The target was the Sm-like protein LSM6A of seed plants, a member of a family of small RNA-associated proteins. The binding site lay across several β-strands, their adjoining loops and one face of a helix, where hydrophobic side chains were interspersed with charged ones.

Target sequence: MSGVEEKVSGTTKTPADFLKSIRGRPVVVKLNSGVDYRGTLTCLDGYMNIAMEQTEEYVNGQLKNKYGDAFIRGNNVLYISTVNMTVADGA

The binder was an antibody Fv, which began as: VH: EVQLVESGGGLVKPGGSLRLSCAASGFTFSSKMMSWVRQTPEKRLEWVATINAGGGSTYFPDSVQGRFTISRDNAKNSLYLQMNSLRAEDTAVYYCARLNVRLSLGAFDSWGQGTTVTVSS VL: DIVMTQTPLSLSVTPGQPASISCKSSQSLDDGLAGALLNWYLQKPGQSPQLLIYLASKRASGVPDRFSGSGSGTDFTLKISRVEAEDVGVYYCLQTPSQQLTFGGGTKVEIK

Co-folded model of the target and the binder:
Amino acid sequence: MSGVEEKVSGTTKTPADFLKSIRGRPVVVKLNSGVDYRGTLTCLDGYMNIAMEQTEEYVNGQLKNKYGDAFIRGNNVLYISTVNMTVADGA
Amino acid sequence: EVQLVESGGGLVKPGGSLRLSCAASGFTFSSKMMSWVRQTPEKRLEWVATINAGGGSTYFPDSVQGRFTISRDNAKNSLYLQMNSLRAEDTAVYYCARLNVRLSLGAFDSWGQGTTVTVSS
Amino acid sequence: DIVMTQTPLSLSVTPGQPASISCKSSQSLDDGLAGALLNWYLQKPGQSPQLLIYLASKRASGVPDRFSGSGSGTDFTLKISRVEAEDVGVYYCLQTPSQQLTFGGGTKVEIK
């Protein structure tokens, strides 16, 4: 099972605390294949099975597909990280 | 006023095939995951298939893997279940159900009225 | 696969009295986050199933507050504080944290 390794703030103390802090937030889910899924995390379980909304598939940094709601099997997940909201300005 | 209307059920011999359809309305069909759930004559509920909103990922229990295919046509707001190599144990009422991923990994928050499939010699 | 066992198989309740339905899973359903991945459904006579409870304890939209869910790990309970005639039907639990979704066998609730 891929772990979650990114802290969001100084209040996140354990991997489980990090997972609780990211529910409902924009995330990047990196698959073992190298594909990235970006979207809003809605649910996950202890096996890293993931449900997401407004899901987009990225391959080599390029947007390849837009999905709506998506389920991702945990055995395909390498890691979950948060999207840095401060770099998403419209310039 | 979400509505899900199944059709295509009927009587079929073992080894035969059927294709079920589900017409969806009252919500943005193309953004929602959809499932088929069946109810046996013994009133047991069994999950049969799930498809993501984009149609690219599908999931099945072992009991139907390789025999059933789930698909969708988002332009027509329609969900399909192709059932091949049917067996007597596939006899059931087949429901089309909408998943709500905000509630749970498998919260079916809307169900159709069902279509009956009977597999009998 | 996770096996879901519901008890009792049926129960008859005097109107206005409480009812309690048990669902036990063969493995923990705790998600490590916000609750347990256990849902409850009611199928009224002649109708399709409807969602009552999600995440073990949260009521779906429009569900009266006489319905409550509780439990964690492997043991879950649905309670109806005062059974009404419209509550008749078969209640099913559903686990969702495994790779395959499985329902309990159902509990039939009748008015006596």
């Amino acid at each position: 099972m891929s772990g979650v390794e990114e802290k969001v703030s100084g209040t996140t103390k354990t991997p489980a605390d990090f997972l609780k802090s990211i529910r409902g937030r924009p995330v990047v889910v990196k698959l073992n294949s190298g594909v990235d899924y970006r979207g809003t995390l809605t649910c996950l379980d202890g096996y890293m099975n993931i449900a997401m909304e407004q899901t987009e598939e990225y391959v080599n940094g390029q947007l390849k597909n837009k999905y709506g709601d998506a389920f991702i099997r945990g055995n395909n997940v390498l890691y979950i990280s948060t999207v840095n909201m401060t770099v998403a300005d419209g310039a | 006023e979400v509505q899900l209307v199944e059709s295509g059920g009927g009587l079929v011999k073992p080894g035969g095939s059927l294709r079920l359809s589900c017409a969806a309305s009252g919500f943005t069909f193309s953004s929602k995951m959809m499932s088929w759930v069946r109810q046996t004559p013994e009133k047991r509920l069994e999950w049969v298939a799930t498809i993501n909103a984009g149609g690219g990922s599908t999931y099945f229990p072992d009991s139907v893997q390789g025999r059933f295919t789930i698909s969708r046509d988002n332009a027509k707001n329609s969900l399909y279940l192709q059932m091949n190599s049917l067996r007597a144990e596939d006899t059931a009422v087949y429901y089309c159900a909408r998943l709500n991923v905000r509630l749970s990994l498998g919260a079916f928050d809307s169900w159709g009225q069902g279509t009956t499939v009977t597999v009998s010699s | 696969d996770i096996v879901m066992t519901q008890t009792p198989l049926s129960l008859s309740v005097t109107p206005g009295q409480p009812a309690s339905i048990s669902c036990k899973s063969s493995q923990s359903l705790d998600d490590g986050l916000a609750g347990a991945l256990l849902n409850w459904y009611l199928q009224k006579p002649g109708q399709s199933p409807q969602l009552l409870i999600y995440l073990a304890s949260k009521r779906a939209s429009g569900v009266p507050d006489r319905f409550s869910g509780s439990g964690s790990g492997t043991d879950f309970t649905l309670k109806i504080s005062r059974v009404e005639a419209e509550d008749v039907g078969v209640y099913y639990c559903l686990q969702t944290p495994s790779q395959q979704l499985t329902f309990g066998g159902g509990t039939k609730v009748e008015i006596k």

Every structure and effect described here was computed, with nothing measured in the laboratory. Binder residues carry H: for the heavy chain or L: for the light chain, and target residues have no prefix. Numbering is sequential along each chain. Each mutant was made from and compared with the working design, the best obtained up to that point.

## Mutant 1: H:Arg102→Tyr

Replacing H:Arg102 in CDR-H3 with tyrosine made predicted binding far weaker. The arginine had lain against Glu53 and formed a salt bridge with it, which a neutral ring cannot do. Loss of that charge pair was the likely cause, although the mutant could not be placed reliably on the target.

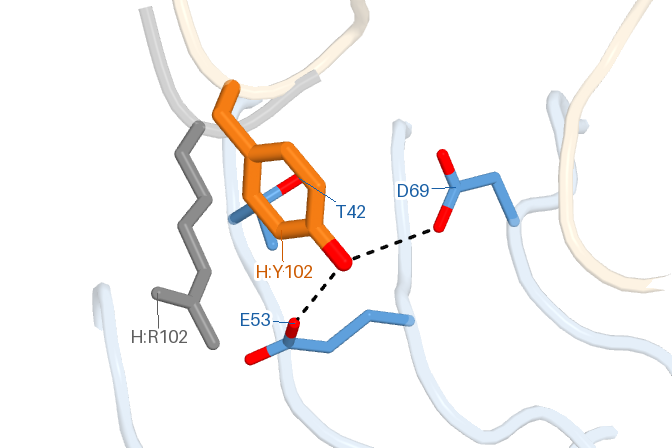
H:Arg102→Tyr near Thr42, Glu53 and Asp69, with the old side chain in gray, the new one in orange and target residues in blue. Here and below, any dashes link polar atoms that lie close in one sampled model; the discussion ignores those that don't recur across predictions.

## Mutant 2: H:Tyr59→Phe

In CDR-H2, H:Tyr59→Phe gave higher predicted affinity and entered the working design. Tyrosine had rested on Phe71 and Arg73 while hydrogen bonding to the Phe71 backbone. Phenylalanine kept the packing and gave up the bond. The ring therefore seemed to be the useful part, and the hydroxyl may not have repaid the cost of removing it from water.

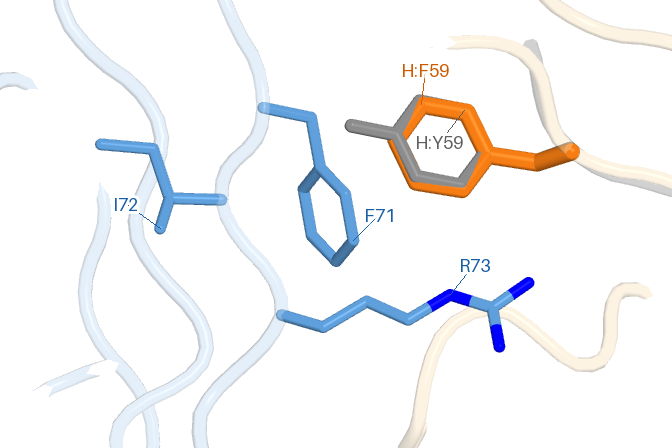
H:Tyr59→Phe beside Phe71, Ile72 and Arg73.

## Mutant 3: H:Met33→Thr

The CDR-H1 mutant H:Met33→Thr greatly underperformed in silico. Methionine had covered Asp69, Ala70 and Phe71, whereas threonine only grazed the first two. H:Asn52 gained contact with Phe71 and H:Leu105 with Asp45, but H:Val101 lost its packing on Thr42. Threonine was probably too short and polar to fill the space that methionine left.

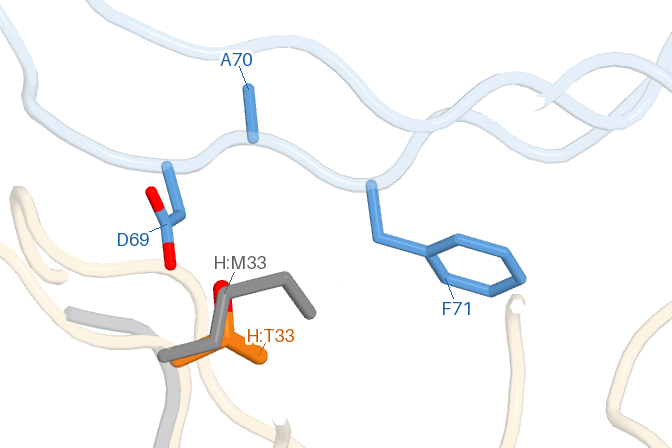
H:Met33→Thr opposite Asp69, Ala70 and Phe71.

## Mutant 4: H:Met33→Ile + L:Leu33→Ile

Together, H:Met33→Ile + L:Leu33→Ile were expected to enhance affinity, and both were carried forward. Unlike threonine, H:Ile33 preserved the packing on Asp69, Ala70 and Phe71. In CDR-L1, L:Ile33 occupied the same patch as leucine, formed by Ala16, Leu19, Lys20, Leu44, Asp45 and Gly46, and kept a backbone hydrogen bond to Arg23. H:Leu105 also gained contact with Asp45. Such similar contacts did not explain the gain, and neither replacement could be credited alone.

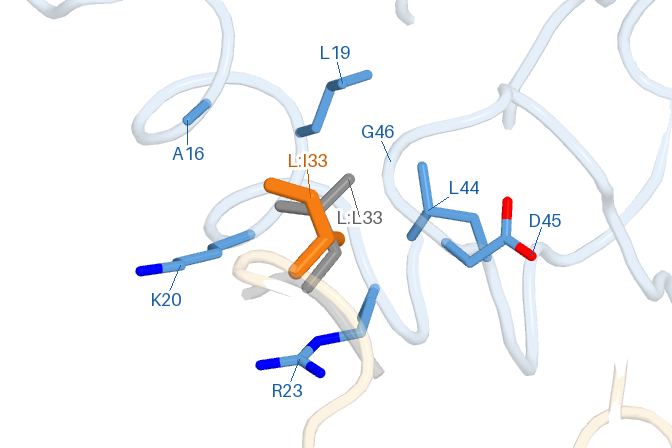
L:Leu33→Ile among Ala16, Leu19, Lys20, Arg23, Leu44, Asp45 and Gly46.

## Mutant 5: L:Gly32→Glu

Predicted affinity was essentially unchanged by L:Gly32→Glu in CDR-L1, so glycine stayed. The backbone hydrogen bond to Lys20 survived, and glutamate added a contact with Ala16. This position appeared to work through its main chain, leaving room for a side chain that contributed little.

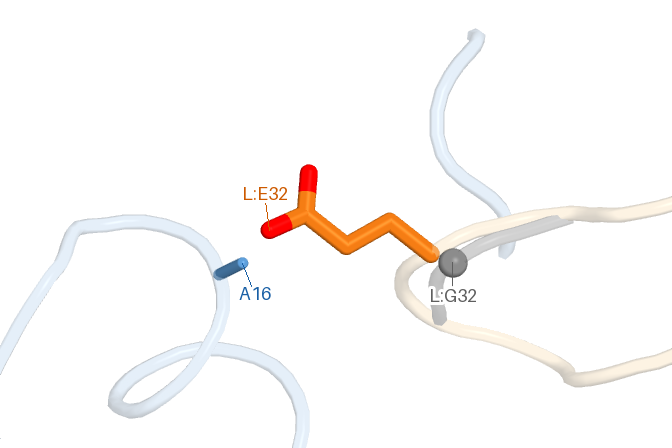
L:Gly32→Glu next to Ala16.

## Mutant 6: L:Asp31→Lys

The charge reversal L:Asp31→Lys in CDR-L1 weakened predicted binding. Aspartate had sat against the like-charged Asp45 and hydrogen bonded to the Gly46 backbone, so charge alone would have favored lysine. Yet lysine formed no salt bridge and held Gly46 only through its main chain. Although L:Ala34 picked up Arg23, L:Ile33 lost Ala16, Asp45 and Gly46, suggesting that the aspartate had helped to seat the loop.

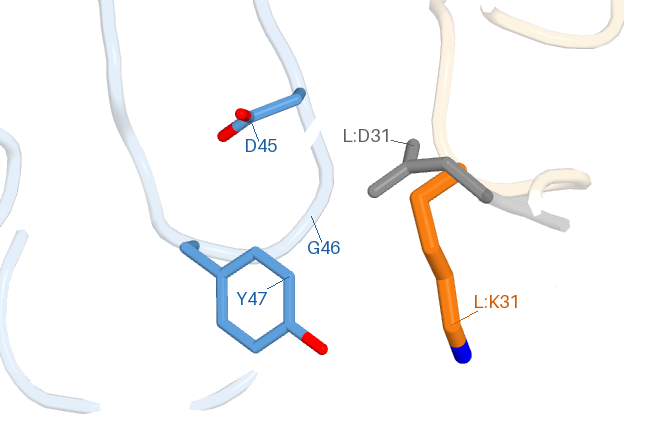
L:Asp31→Lys with Asp45, Gly46 and Tyr47.

## Mutant 7: L:Ala34→Leu

Further along CDR-L1, L:Ala34→Leu lowered predicted affinity. Alanine had touched Asp45, whereas leucine reached Leu44 instead, and neighboring L:Ile33 also lost Asp45. The added bulk may have disturbed a loop that already fitted closely.

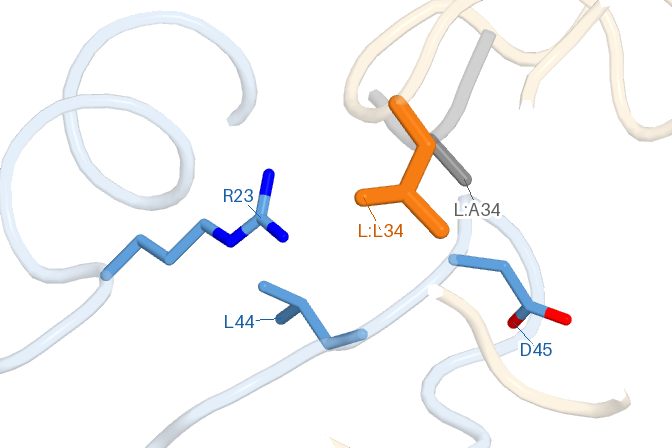
L:Ala34→Leu near Arg23, Leu44 and Asp45.

## Mutant 8: H:Ala53→Gly + H:Val101→Ile + H:Gly106→Phe + L:Pro97→Arg

This quadruple mutant outperformed the working design in silico and took its place. In CDR-H2, H:Gly53 gave up alanine's packing on Gly68 and Asp69 but kept the main-chain hydrogen bond with Asp69. In CDR-H3, H:Ile101 traded packing on Thr42 for Met52 and Glu53, while retaining Ala51, Asp69 and its backbone bond to Thr42. H:Phe106 met Phe71, where glycine had made no lasting contact.

In CDR-L3, proline had only brushed Asp45, whereas L:Arg97 lay against Tyr47 and hydrogen bonded to it. L:Gln99 also gained a bond to Asn49. Better coverage of the two target aromatics plausibly helped, but the individual contributions could not be separated.

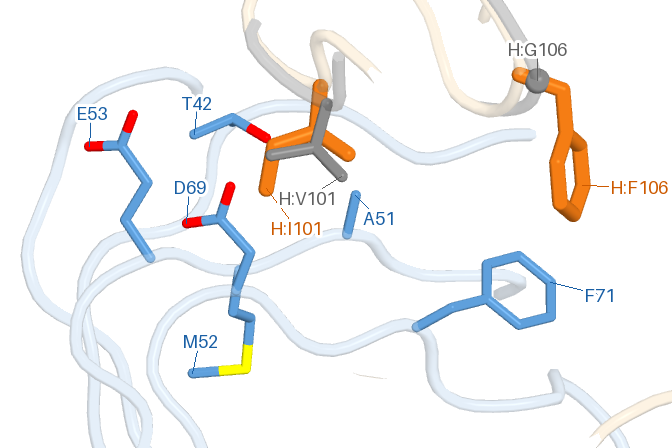
H:Val101→Ile + H:Gly106→Phe with Thr42, Ala51, Met52, Glu53, Asp69 and Phe71.

## Mutant 9: H:Gly55→Asn

Predicted binding was stronger with H:Gly55→Asn in CDR-H2, and the replacement was kept. Glycine had no persistent partner on the target, and asparagine merely skimmed Tyr67. So faint a contact left the improvement unexplained.

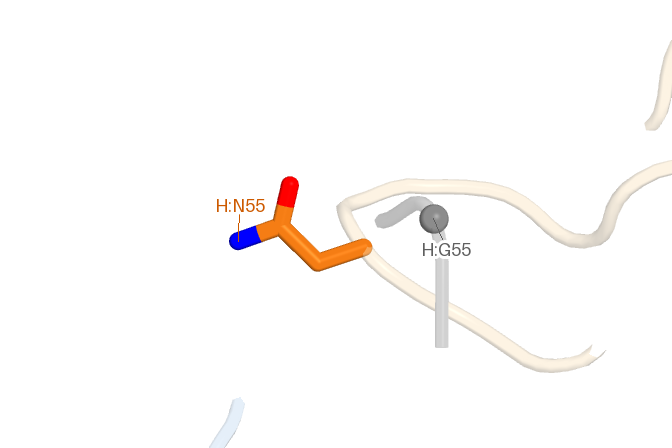
H:Gly55→Asn, with no target residue near enough to be drawn.

## Mutant 10: H:Gly53→Lys + H:Phe59→Glu + H:Leu105→Val + H:Phe106→Tyr

These replacements in CDR-H2 and CDR-H3 were expected to reduce affinity sharply. No dependable complex emerged, so only the old contacts offered clues. H:Leu105 had nestled among Cys43, Leu44, Asp45, Asn49, Ile50, Ala51 and Phe71, and both phenylalanines had also touched Phe71. Shortening the leucine and making the other two positions more polar may have broken up this cluster, while lysine may have crowded the backbone bond to Asp69.

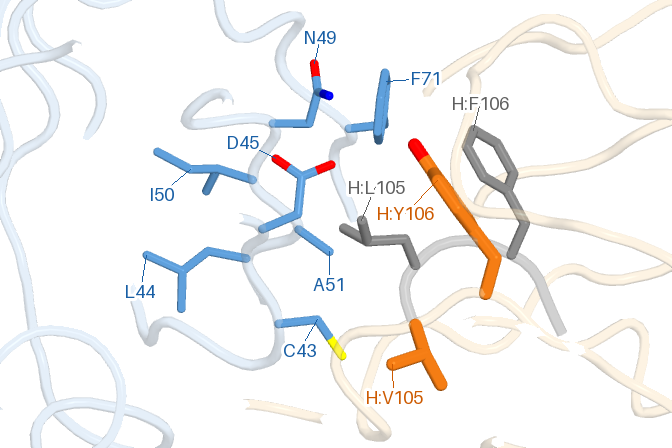
H:Leu105→Val + H:Phe106→Tyr laid onto the working design's pose, with Cys43, Leu44, Asp45, Asn49, Ile50, Ala51 and Phe71.

## Mutant 11: H:Ile33→Leu + H:Asn52→Asp

Predicted affinity was much lower for H:Ile33→Leu + H:Asn52→Asp. Leucine kept Asp69 and Ala70 but lost Phe71, as threonine had in mutant 3. In CDR-H2, asparagine had packed against Ala70 and Phe71 and hydrogen bonded to the Phe71 backbone, whereas aspartate made only glancing contacts. L:Ile33 gained contact with Lys20. Aspartate lacks the amide's hydrogen bond donor and may have been repelled by Asp69, so either replacement could have caused the loss.

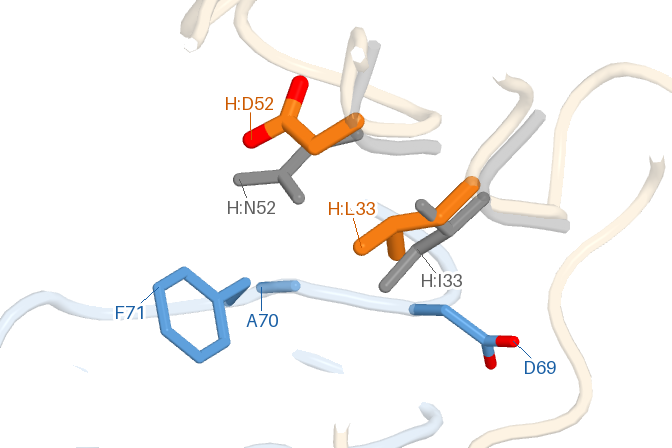
H:Ile33→Leu + H:Asn52→Asp alongside Asp69, Ala70 and Phe71.

## Mutant 12: L:Gln99→Glu

The CDR-L3 mutant L:Gln99→Glu roughly matched the working design in silico and was not adopted. Glutamine had hydrogen bonded to Asn49 and Arg73 and packed against Phe71 and Arg73. Glutamate engaged only Arg73, now through a salt bridge. The new charge pair apparently just offset the contacts surrendered.

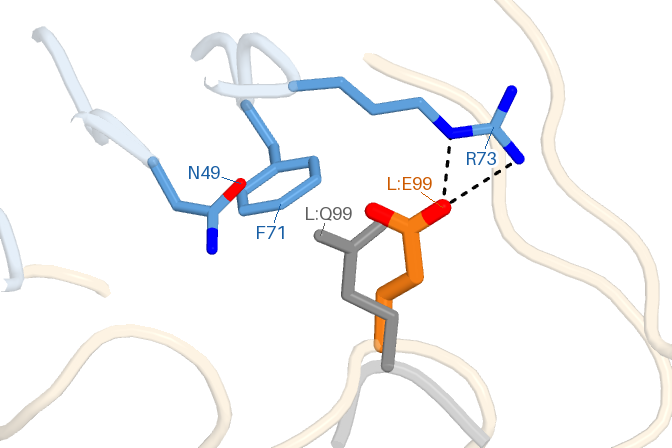
L:Gln99→Glu with Asn49, Phe71 and Arg73.

## Mutant 13: H:Leu105→Phe + H:Phe106→Met + L:Ile33→Gln + L:Arg97→Trp

With these four replacements, predicted binding was far weaker. H:Phe105 exchanged leucine's broad contacts for a light touch on Cys43, and L:Gln33 no longer held the patch around Leu19 and Leu44. H:Met106 still met Phe71, while L:Trp97 lay against Gly46 and Tyr47 and formed a main-chain bond with Gly46. The binder shifted, and among other changes L:Asp31 left Asp45 to pair with Lys20. Loss of the two aliphatic anchors was a likely explanation, though neither was isolated here.

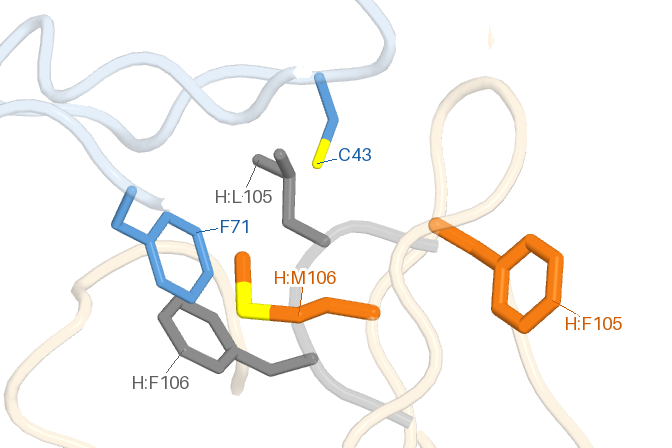
H:Leu105→Phe + H:Phe106→Met near Cys43 and Phe71, with the old binder laid onto the new pose.

## Mutant 14: H:Ile101→Thr

In CDR-H3, H:Ile101→Thr left predicted affinity about the same, and isoleucine was retained. Threonine kept the backbone bond to Thr42 and the packing on Ala51 but lost Met52, Glu53 and Asp69. The contacts that survived seemed to be the ones that mattered at this position.

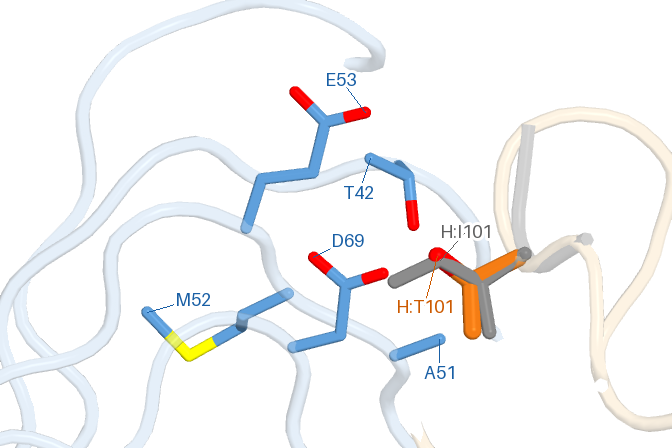
H:Ile101→Thr amid Thr42, Ala51, Met52, Glu53 and Asp69.

## Mutant 15: H:Gly54→Met + L:Arg97→Leu

The pair H:Gly54→Met + L:Arg97→Leu underperformed by a wide margin in silico. H:Gly54 in CDR-H2 had shared a main-chain hydrogen bond with Tyr67, and L:Arg97 had rested on Tyr47. The mutant's placement was too uncertain to reveal new contacts. Glycine may have allowed a turn that methionine could not easily adopt, but the lost arginine could also have been responsible.

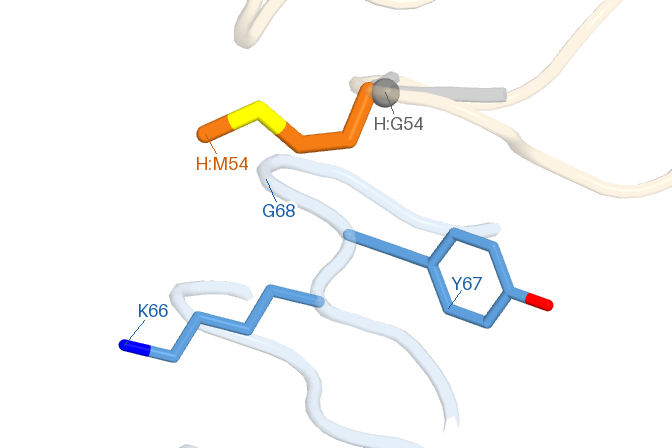
H:Gly54→Met beside Lys66, Tyr67 and Gly68.

## Mutant 16: L:Ile33→Arg

On its own, L:Ile33→Arg was expected to reduce affinity greatly. Isoleucine had spanned Ala16 and Leu19 on the helix and the segment from Leu44 to Gly46, whereas arginine retained only Ala16. Despite the nearby Asp45, this largely nonpolar patch seemed poorly suited to a long, charged side chain.

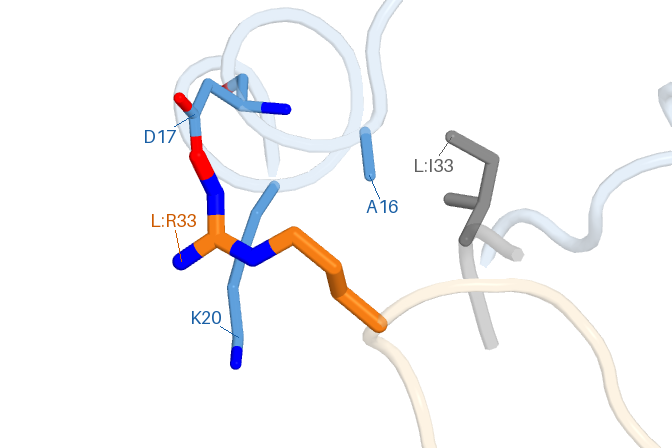
L:Ile33→Arg near Ala16, Asp17 and Lys20, with the old binder laid onto the new pose.

## Mutant 17: H:Ile33→Phe + H:Ile101→Phe + H:Leu105→Lys + L:Gly32→Thr

This combination had far lower predicted affinity, and no trustworthy binding arrangement was found. Lysine would have put a charge into the leucine's seat near Ala51 and Phe71, and the two rings may have overfilled spaces that isoleucines had occupied beside Asp69. L:Gly32, bonded to Lys20 through its backbone, had tolerated glutamate and was a less obvious suspect, but no single cause could be assigned.

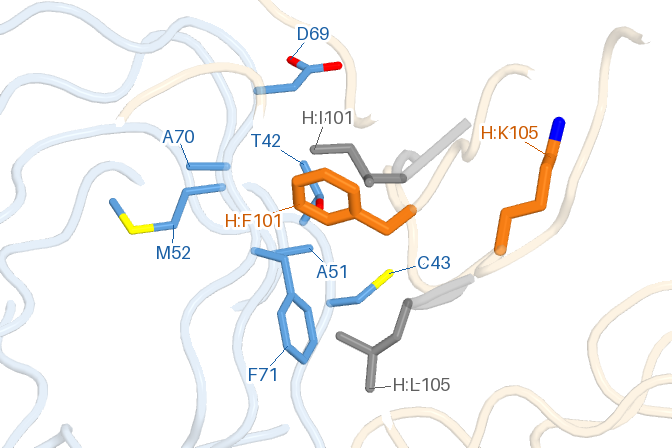
H:Ile101→Phe + H:Leu105→Lys laid onto the working design's pose, with Thr42, Cys43, Ala51, Met52, Asp69, Ala70 and Phe71.

## The final design

The best design overall was mutant 9: VH: EVQLVESGGGLVKPGGSLRLSCAASGFTFSSKIMSWVRQTPEKRLEWVATINGGNGSTFFPDSVQGRFTISRDNAKNSLYLQMNSLRAEDTAVYYCARLNIRLSLFAFDSWGQGTTVTVSS VL: DIVMTQTPLSLSVTPGQPASISCKSSQSLDDGIAGALLNWYLQKPGQSPQLLIYLASKRASGVPDRFSGSGSGTDFTLKISRVEAEDVGVYYCLQTRSQQLTFGGGTKVEIK

It carried H:Met33→Ile + H:Ala53→Gly + H:Gly55→Asn + H:Tyr59→Phe + H:Val101→Ile + H:Gly106→Phe + L:Leu33→Ile + L:Pro97→Arg. Its interface was modelled with confidence, and its predicted binding was far stronger than that of the starting Fv.

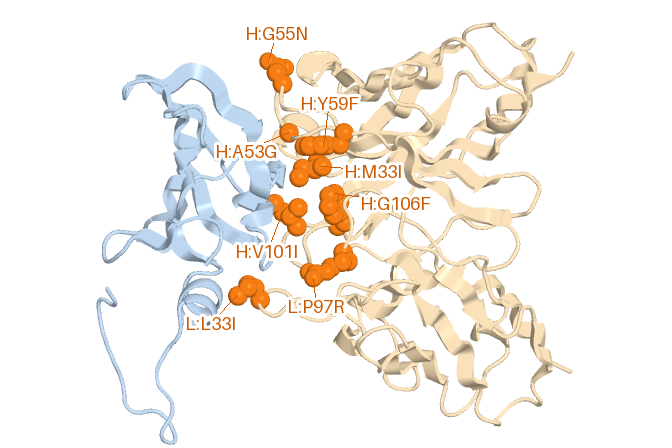
The final complex, with the target in pale blue, the binder in pale orange and side chains that differ from the start as orange spheres.

The predictions favored a hydrophobic cluster around Phe71, built from H:Ile33, H:Phe59, H:Leu105 and H:Phe106, and a second aliphatic anchor, L:Ile33, against Leu19 and Leu44. Around these, the favored design kept salt bridges from H:Arg102 to Glu53 and from H:Lys32 to Asp69, a hydrogen bond from H:Asn52 to the Phe71 backbone, and main-chain bonds from H:Gly53 and H:Gly54 to Asp69 and Tyr67. L:Arg97 covered Tyr47, and H:Asn55 was preferred to glycine for unclear reasons. There was latitude at H:Ile101, L:Gly32 and L:Gln99, each of which accepted a more polar residue.

The predictions argued against a short polar residue in place of H:Ile33, a positive charge in place of L:Ile33 or L:Asp31, extra bulk at L:Ala34, and removal of the charge on H:Arg102. Replacements at H:Asn52, H:Gly54 and H:Leu105 also looked risky, although that evidence came only from combined mutants.